Fitting a minibinder to a bacterial MOSC domain

A cysteine sits in a surface loop of this target, a bacterial MOSC domain-containing protein. On one side of it lies a helical patch, and on the other are loops rich in arginine and histidine. We follow a 75-residue minibinder at this site, comparing each design with the best so far, called the reference. All structures and outcomes are computer predictions, so real binding may differ.

Target sequence: MRSLADLDAHLDNVRAAPRDSGTIELIVLRTSVGERAVVDEAELDIERGVVGDRWITSRSRHTPDGSPHPDQQLTLMSVRSAGAITERDRWPLAGDQLYVDLDLSQENLPIGTQLLLGEALVEISALPHLGCAKFTERFGSDATKWVNGDVGKLLRLRGVNARIVRGGVVRRGDTLRRPG

Starting binder: MLTLEEFIELFEKKEIKDYNDFILKIREVDDEEFRKEYDEFDDEYDAEDFEDLVEFLEEYMEKHPGGKKKKKKKK

A model of the two together, with the target as the first chain:
Amino acid sequence: MRSLADLDAHLDNVRAAPRDSGTIELIVLRTSVGERAVVDEAELDIERGVVGDRWITSRSRHTPDGSPHPDQQLTLMSVRSAGAITERDRWPLAGDQLYVDLDLSQENLPIGTQLLLGEALVEISALPHLGCAKFTERFGSDATKWVNGDVGKLLRLRGVNARIVRGGVVRRGDTLRRPG
Amino acid sequence: MLTLEEFIELFEKKEIKDYNDFILKIREVDDEEFRKEYDEFDDEYDAEDFEDLVEFLEEYMEKHPGGKKKKKKKK
Repeated sequence: MRSLADLDAHLDNVRAAPRDSGTIELIVLRTSVGERAVVDEAELDIERGVVGDRWITSRSRHTPDGSPHPDQQLTLMSVRSAGAITERDRWPLAGDQLYVDLDLSQENLPIGTQLLLGEALVEISALPHLGCAKFTERFGSDATKWVNGDVGKLLRLRGVNARIVRGGVVRRGDTLRRPG
Repeated sequence: MLTLEEFIELFEKKEIKDYNDFILKIREVDDEEFRKEYDEFDDEYDAEDFEDLVEFLEEYMEKHPGGKKKKKKKK
């Protein structure tokens, strides 16, 4: 487990990520509780979320009937942040669907920013994405302090929640960028 | 390491201040049944703010009053 000082040494590399056009480097589905599948492509659907991911069976305090929160349909995590925390073969344990090389900071991608992911379109949602108890168990308390601290929140070191605005298939290696 | 009673006492005293503090403290709770219930909540809800965690714990305390000391009425 890396110390907070070792993690902080990676901040310049995280900040140096592309700001405008990035790459989808890994796609992971949460196929059931505690299970992960690394896939080469996934369908994004406005109603079902990332198809095959268990978001569709989740519950939310933020919806009137406890149904899955549309603003949590998928998460993006910086590969530079994930790489600072752990080795690539352990990234799926974080629980994100898309591991990307793009500057995910609040400055670069304010809430409401839309991104083209291949043919799909997503929107950065307001719901914060933070290191939880399972994240801490998997990666240690210093990793949680790093991602949940003030700098970690501004840079979105844990990642960012998004909603699907237009469906489509995303593939490993696809570009993600703002439309236009 | 915290007992469940100690963790609940910290919560009732408002000594668990935010999401991060809750997350770091709950890891220290040495109570198998509580940890199982928290893990199930976490798996089901993808909870990402402090209010979700507070609500979980308040609901747990209502269902398990033996883990919570009853406040005495003042005369």

The binder's second helix lies against that cysteine, C132, and the helical patch. Its third helix and the following loop run past the target's K134, R59 and H62. Replacements are always in the binder.

Q: What do E48D and E51L do? Loop residue E48 hydrogen-bonds to the target's Q72, H129, N161 and the backbone of L130, while E51 in the fourth helix has no steady partner.

A: The design ranks lower, and no reliable pose emerges. Aspartate may be too short to reach glutamate's partners, though the new leucine could also contribute.

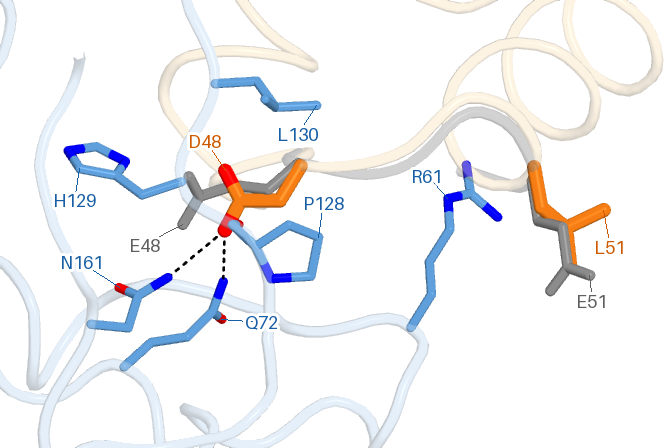
E48D and E51L near target R61, Q72, H129, L130 and N161, with old side chains gray, new ones orange and target residues blue. These views use one predicted model apiece and draw its polar contacts as dashes; the description keeps to bonds found in a majority of the models.

Q: How about L24T, Y38L and E44L? L24 rests on the target's S141, T144 and K145, and Y38 on A133. E44 pairs its backbone with target R59 and forms a salt bridge to it.

A: This scores far below the reference, with no dependable pose. Shrinking L24 and Y38 may remove useful packing, but the three effects cannot be separated.

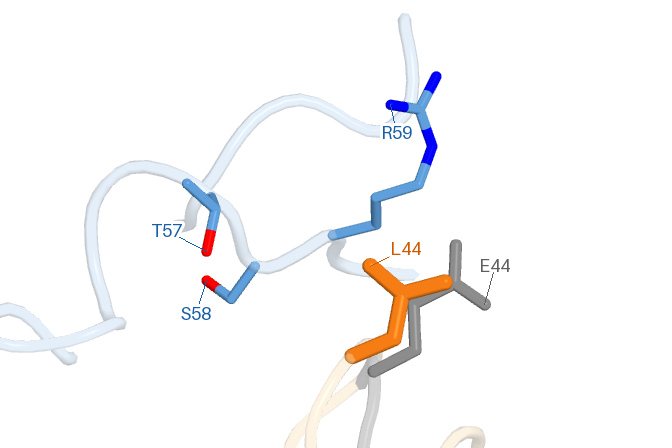
E44L beside target T57, S58 and R59.

Q: What follows from R27H, D46Y and E48Y? R27 leans on the target's T136. In the binder's loop, D46 forms a salt bridge with target R30, and E48 has its hydrogen bonds around H129.

A: The design ranks far higher and becomes the reference. H27 touches the target's T136 and E137. Y46 hydrogen-bonds to R30 and packs against R30, W55 and S58, while Y48 lies on H62, L127 and P128 and hydrogen-bonds to H62. The rings probably cover surface that small acids cannot, although the credit belongs to the trio.

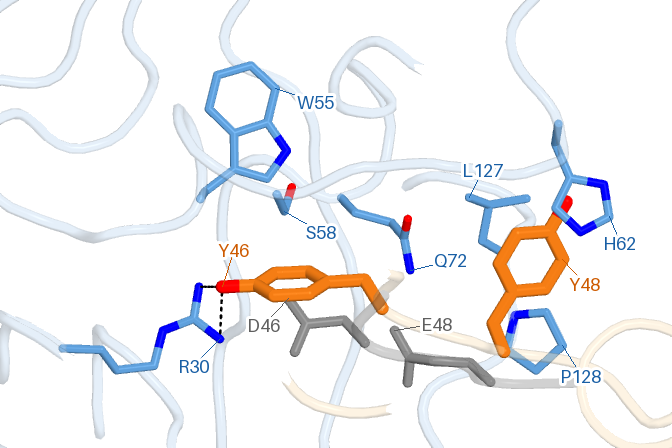
D46Y and E48Y among target R30, W55, S58, H62, L127 and P128.

Q: What happens with E44R and Y45K? E44 has its salt bridge to target R59, and loop residue Y45 hydrogen-bonds to R59 while lying along R59, S60 and R61.

A: It ranks much worse, and the binder's placement becomes uncertain. Two positive side chains beside the target's arginines likely bring repulsion, and a packing ring is gone too.

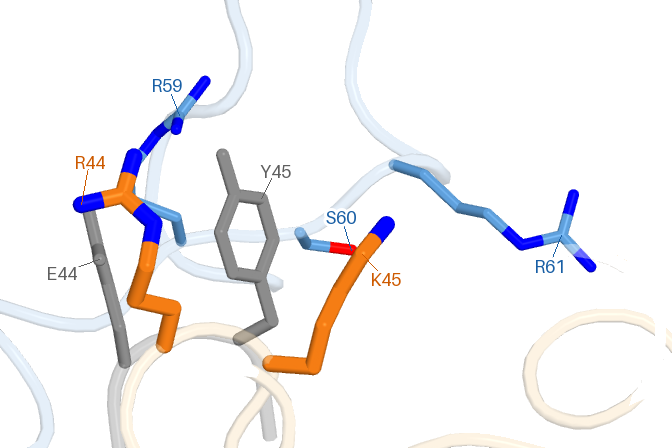
E44R and Y45K beside target R59, S60 and R61.

Q: And D42E with D49S? D42, in the third helix, only grazes the target's C132 and K134, and D49 in the loop just brushes H62.

A: The pair scores above the reference and is carried forward. E42 packs on the target's C132 and A133, hydrogen-bonds to the backbone of A133 and K134, and forms a salt bridge with K134. S49 has no steady contact, so glutamate's extra reach is the likelier explanation.

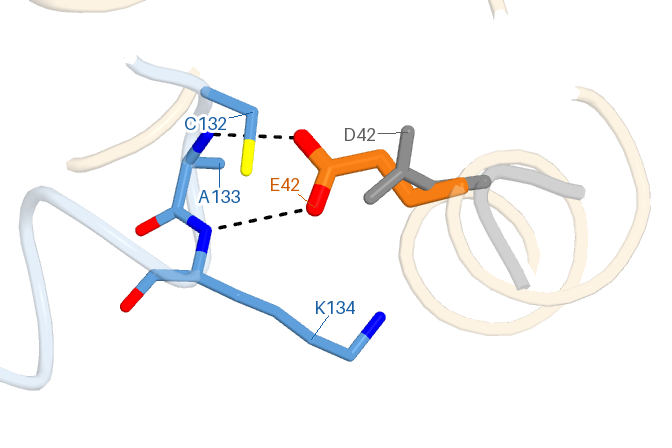
D42E beside target C132, A133 and K134.

Q: What comes of I26E and E59A? I26, in the second helix, hardly meets target A133. The binder's E59, in the fourth helix, forms a salt bridge with target R61.

A: The design ranks far lower. Neither new residue holds a contact, and the pose shifts: binder Y19 and N20 lose their partners, while L4 and F7 arrive near target C132. A charge in place of isoleucine may disturb the binder's own packing.

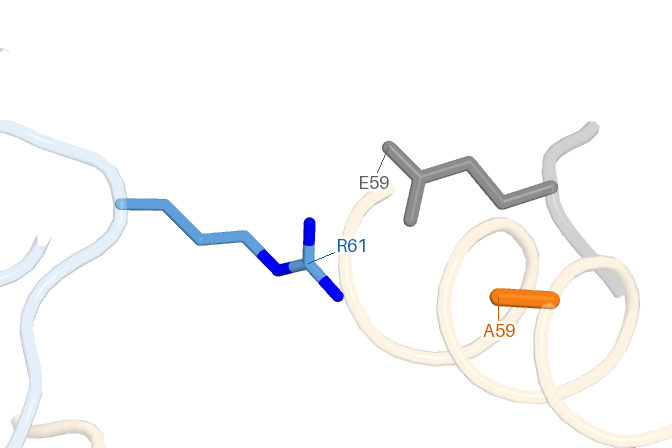
E59A near target R61.

Q: How do N20D, D43E and E55P fare? N20 hydrogen-bonds to target N148. D43 has a salt bridge with K134 and a backbone hydrogen bond to R54, and E55 skims R61.

A: They score below the reference. D20 and E43 add salt bridges to the target's K153 and R54, and P55 packs on R61, but binder Y46 loses R30 and W55. That loss, or strain from proline in a helix, may outweigh the new charge pairs.

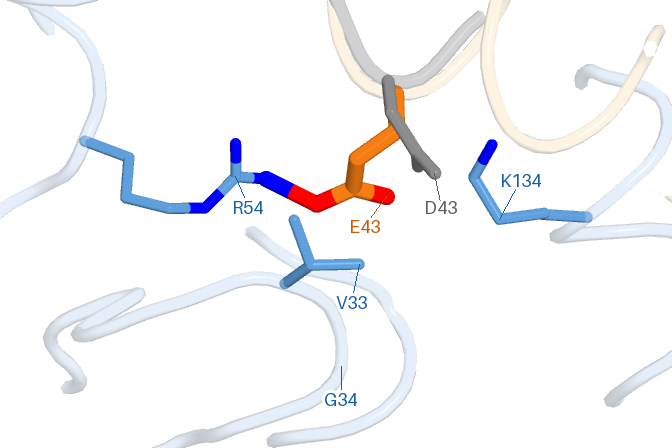
D43E among target V33, G34, R54 and K134.

Q: What about E44I and E59M? These binder glutamates form salt bridges with the target's R59 and R61, respectively.

A: The design ranks about level, and the reference stays. I44 keeps the backbone pairing and packing with R59, while M59 only grazes R61. Neither salt bridge seems essential, perhaps because exposed charges are already well served by water.

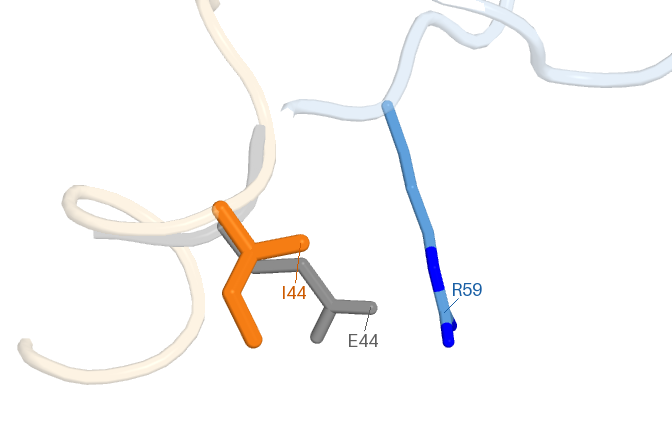
E44I beside target R59.

Q: Where do Y19M and F56T lead? Y19, in the second helix, rests on target L130, and F56 in the fourth has only a glancing contact with R61.

A: The result ranks much lower. M19 still meets L130 and T56 hydrogen-bonds to R61, so these contacts explain little. Elsewhere, binder E42 loses its salt bridge and Y46 its backbone bond to target Q72. The two rings may help hold the binder in shape.

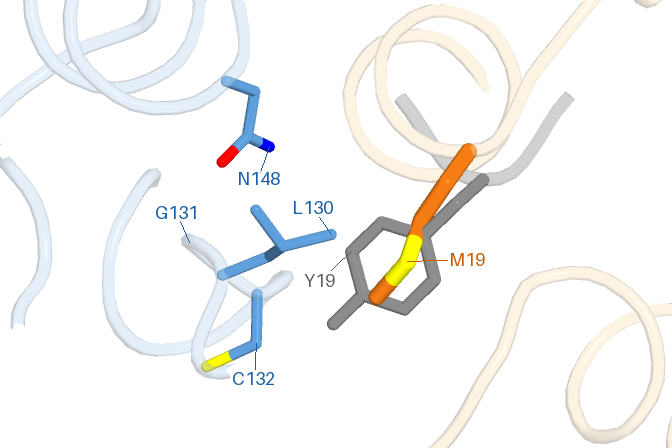
Y19M near target L130, G131, C132 and N148.

Q: What do I23A, E44D and E55Q bring? I23 packs on target C132, E44 has its backbone pairing and salt bridge with R59, and E55 skims R61.

A: This ranks far worse. A23 still touches C132 and Q55 packs on R61, but D44 keeps only the backbone bond, and binder E42 loses its salt bridge. Alanine and aspartate may both offer too little surface for packing.

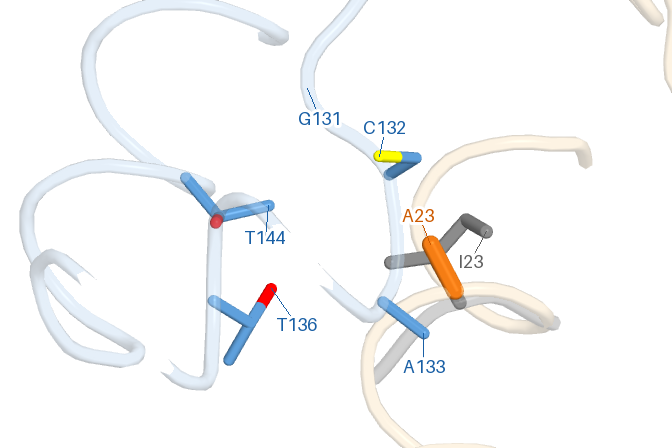
I23A near target G131, C132, A133, T136 and T144.

Q: What is the effect of N20L and E42R? N20 hydrogen-bonds to target N148, and E42 engages C132, A133 and K134.

A: The design scores well below the reference and has no trustworthy pose. Arginine brings a positive charge toward K134 and cannot accept the backbone's hydrogen bonds, while leucine cannot hydrogen-bond to N148. Either could be responsible.

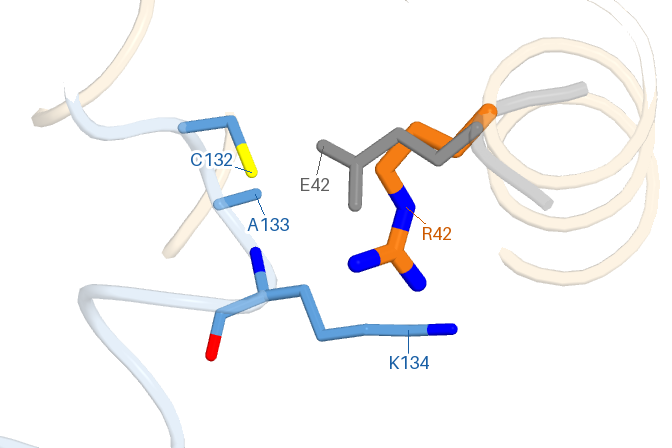
E42R beside target C132, A133 and K134.

Q: How does D39E combine with Y48Q? D39, in the third helix, makes a backbone hydrogen bond to target K134 and sits near the like-charged E137. Y48 covers H62, L127 and P128.

A: Together they rank far lower. E39 packs on K134 but stays near E137. Q48 hydrogen-bonds to H62 and Q72 yet leaves P128, and binder E42 loses its salt bridge. Polar contacts may be a poor substitute for the ring's broad face.

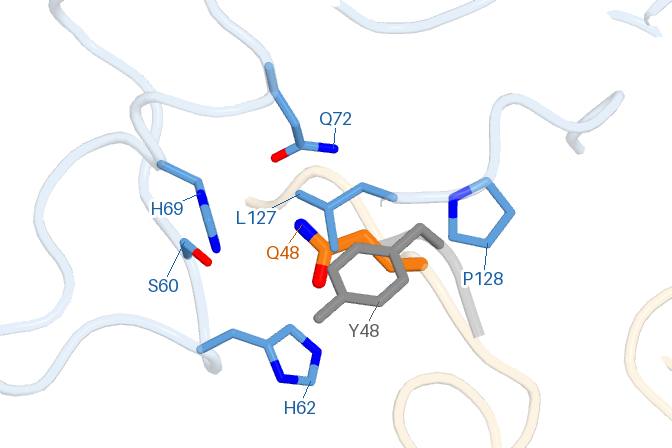
Y48Q among target H62, Q72, L127 and P128.

Q: And E44Y with Y48L? E44 pairs with target R59, and Y48 lies across H62, L127 and P128.

A: The design ranks worse. Y44 keeps the backbone pairing and packing, but L48 leaves the tyrosine's patch and merely brushes target R61. Hydrophobicity alone seems insufficient here, and reach and flatness probably matter.

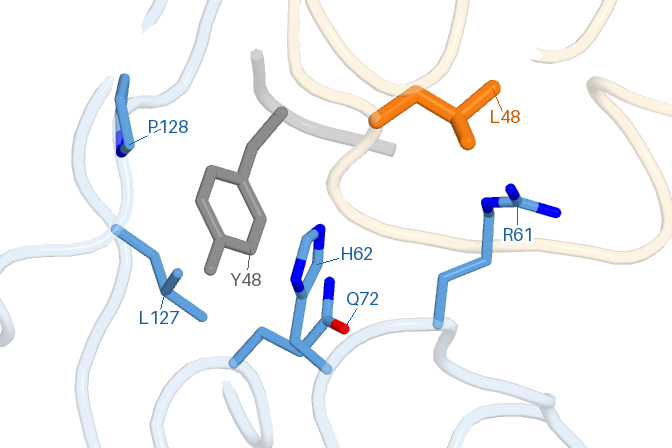
Y48L near target R61, H62, L127 and P128.

Q: What happens with E42D and D52E? E42 holds the target's C132 to K134 stretch, and D52 in the fourth helix packs on and hydrogen-bonds to H62.

A: This scores far below the reference. E52 keeps its hydrogen bond, but D42 retains only a backbone bond to K134. The pose shifts, and binder D43 and E44 lose their backbone bonds to the target. This fits the idea that position 42 needs glutamate's length, though D52E may share the cost.

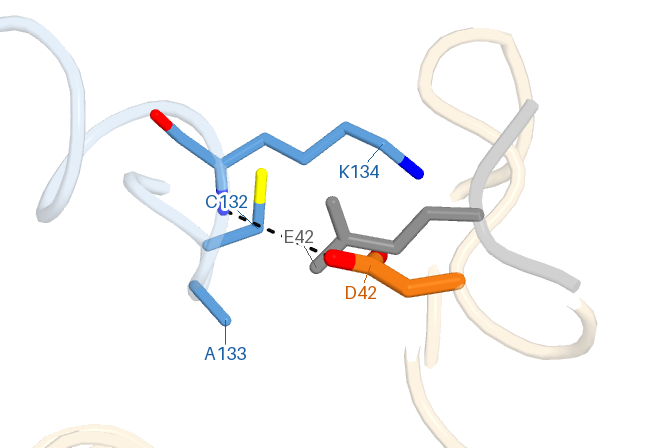
E42D beside target C132, A133 and K134.

Q: What do N20T and E44L do? N20 packs on and hydrogen-bonds to target N148, while E44 has its backbone pairing and salt bridge with R59.

A: The design ranks higher and takes over as the reference. T20 preserves both contacts with N148. L44 gives up the salt bridge but keeps the backbone pairing and packs on S58 as well as R59, which may be a useful trade. E44L's earlier showing thus probably owes more to L24T or Y38L.

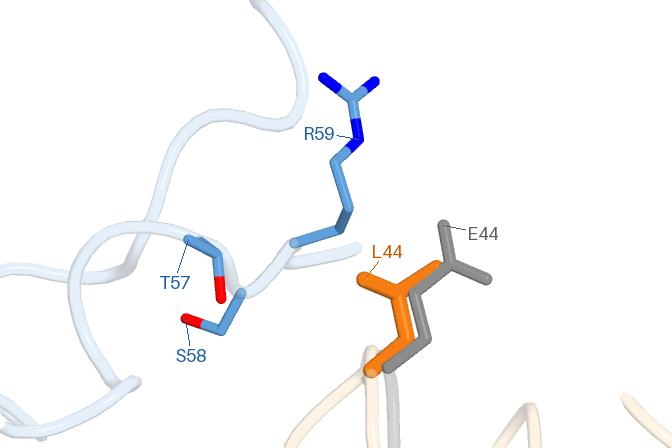
E44L beside target T57, S58 and R59.

Q: How about H27V and Y48Q? H27 rests on the target's T136 and E137, and Y48 on H62, L127 and P128.

A: It ranks much worse. The pose moves, leaving V27 without a steady partner and Q48 just grazing target C132, while binder Y19 and T20 lose their contacts. This second setback involving Y48Q suggests that the tyrosine helps fix the binder's position.

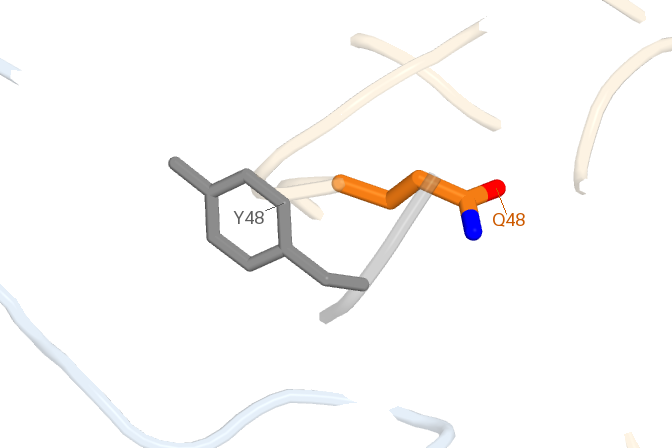
Y48Q, with the old binder laid onto the new pose and no target residue near enough to draw.

Q: What follows from I23V and H27V? Both sit in the second helix, I23 against target C132 and H27 against T136 and E137.

A: The pair scores above the reference and is kept. V23 stays on C132, V27 packs on A133, T136 and E137, and binder R35 gains a salt bridge to E137. Compact branched side chains may let the helix settle more snugly. H27V is evidently tolerated here, which points further to Y48Q in the previous design.

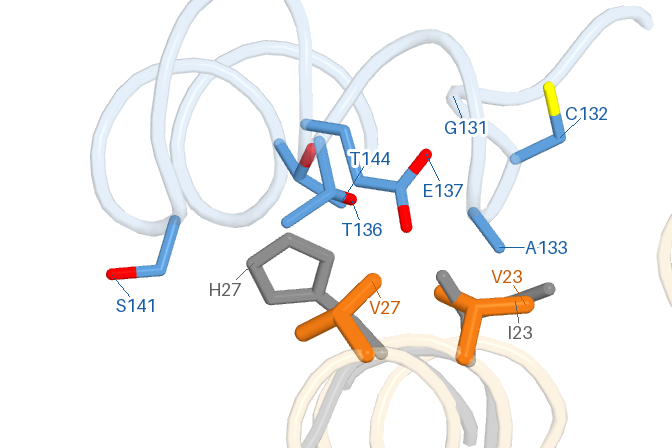
I23V and H27V near target C132, A133, T136, E137 and T144.

That last design is the best overall and ranks far above the start, with a confidently predicted interface. It carries N20T, I23V, R27V, D42E, E44L, D46Y, E48Y and D49S.

Final binder: MLTLEEFIELFEKKEIKDYTDFVLKIVEVDDEEFRKEYDEFEDLYYAYSFEDLVEFLEEYMEKHPGGKKKKKKKK

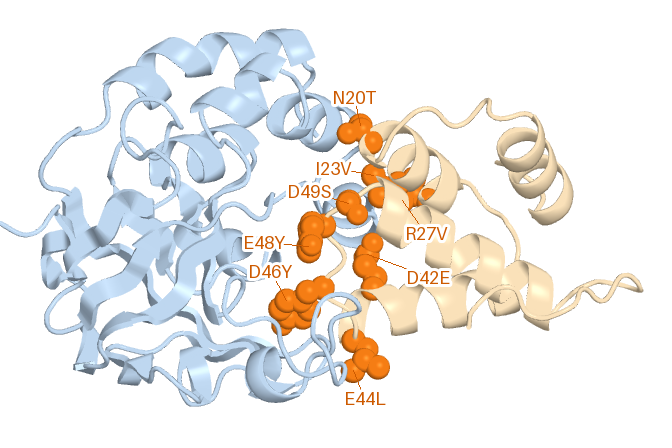
The final complex, with the target pale blue, the binder pale orange and side chains that differ from the start as orange spheres.

What does this target want? The predictions favor tyrosines at binder positions 46 and 48, the first against the target's R30, W55 and S58 and the second across H62, L127 and P128, with Y45 alongside R59 to R61. They favor glutamate at 42, long enough to reach K134 and the nearby backbone. Position 44 pairs its backbone with target R59, and leucine serves well there without a salt bridge.

Along the second helix, the predictions favor valines at 23 and 27 over the target's C132 to E137 stretch, Y19 and L24 kept for packing, and a small hydrogen-bonding side chain at 20 for N148. They disfavor positive charges facing the target's R59 or K134, a shorter acid at 42, alanine at 23 and loss of the ring at 48. Because these replacements came in groups, each preference is an inference, best supported where several designs agree, as at 42 and 48.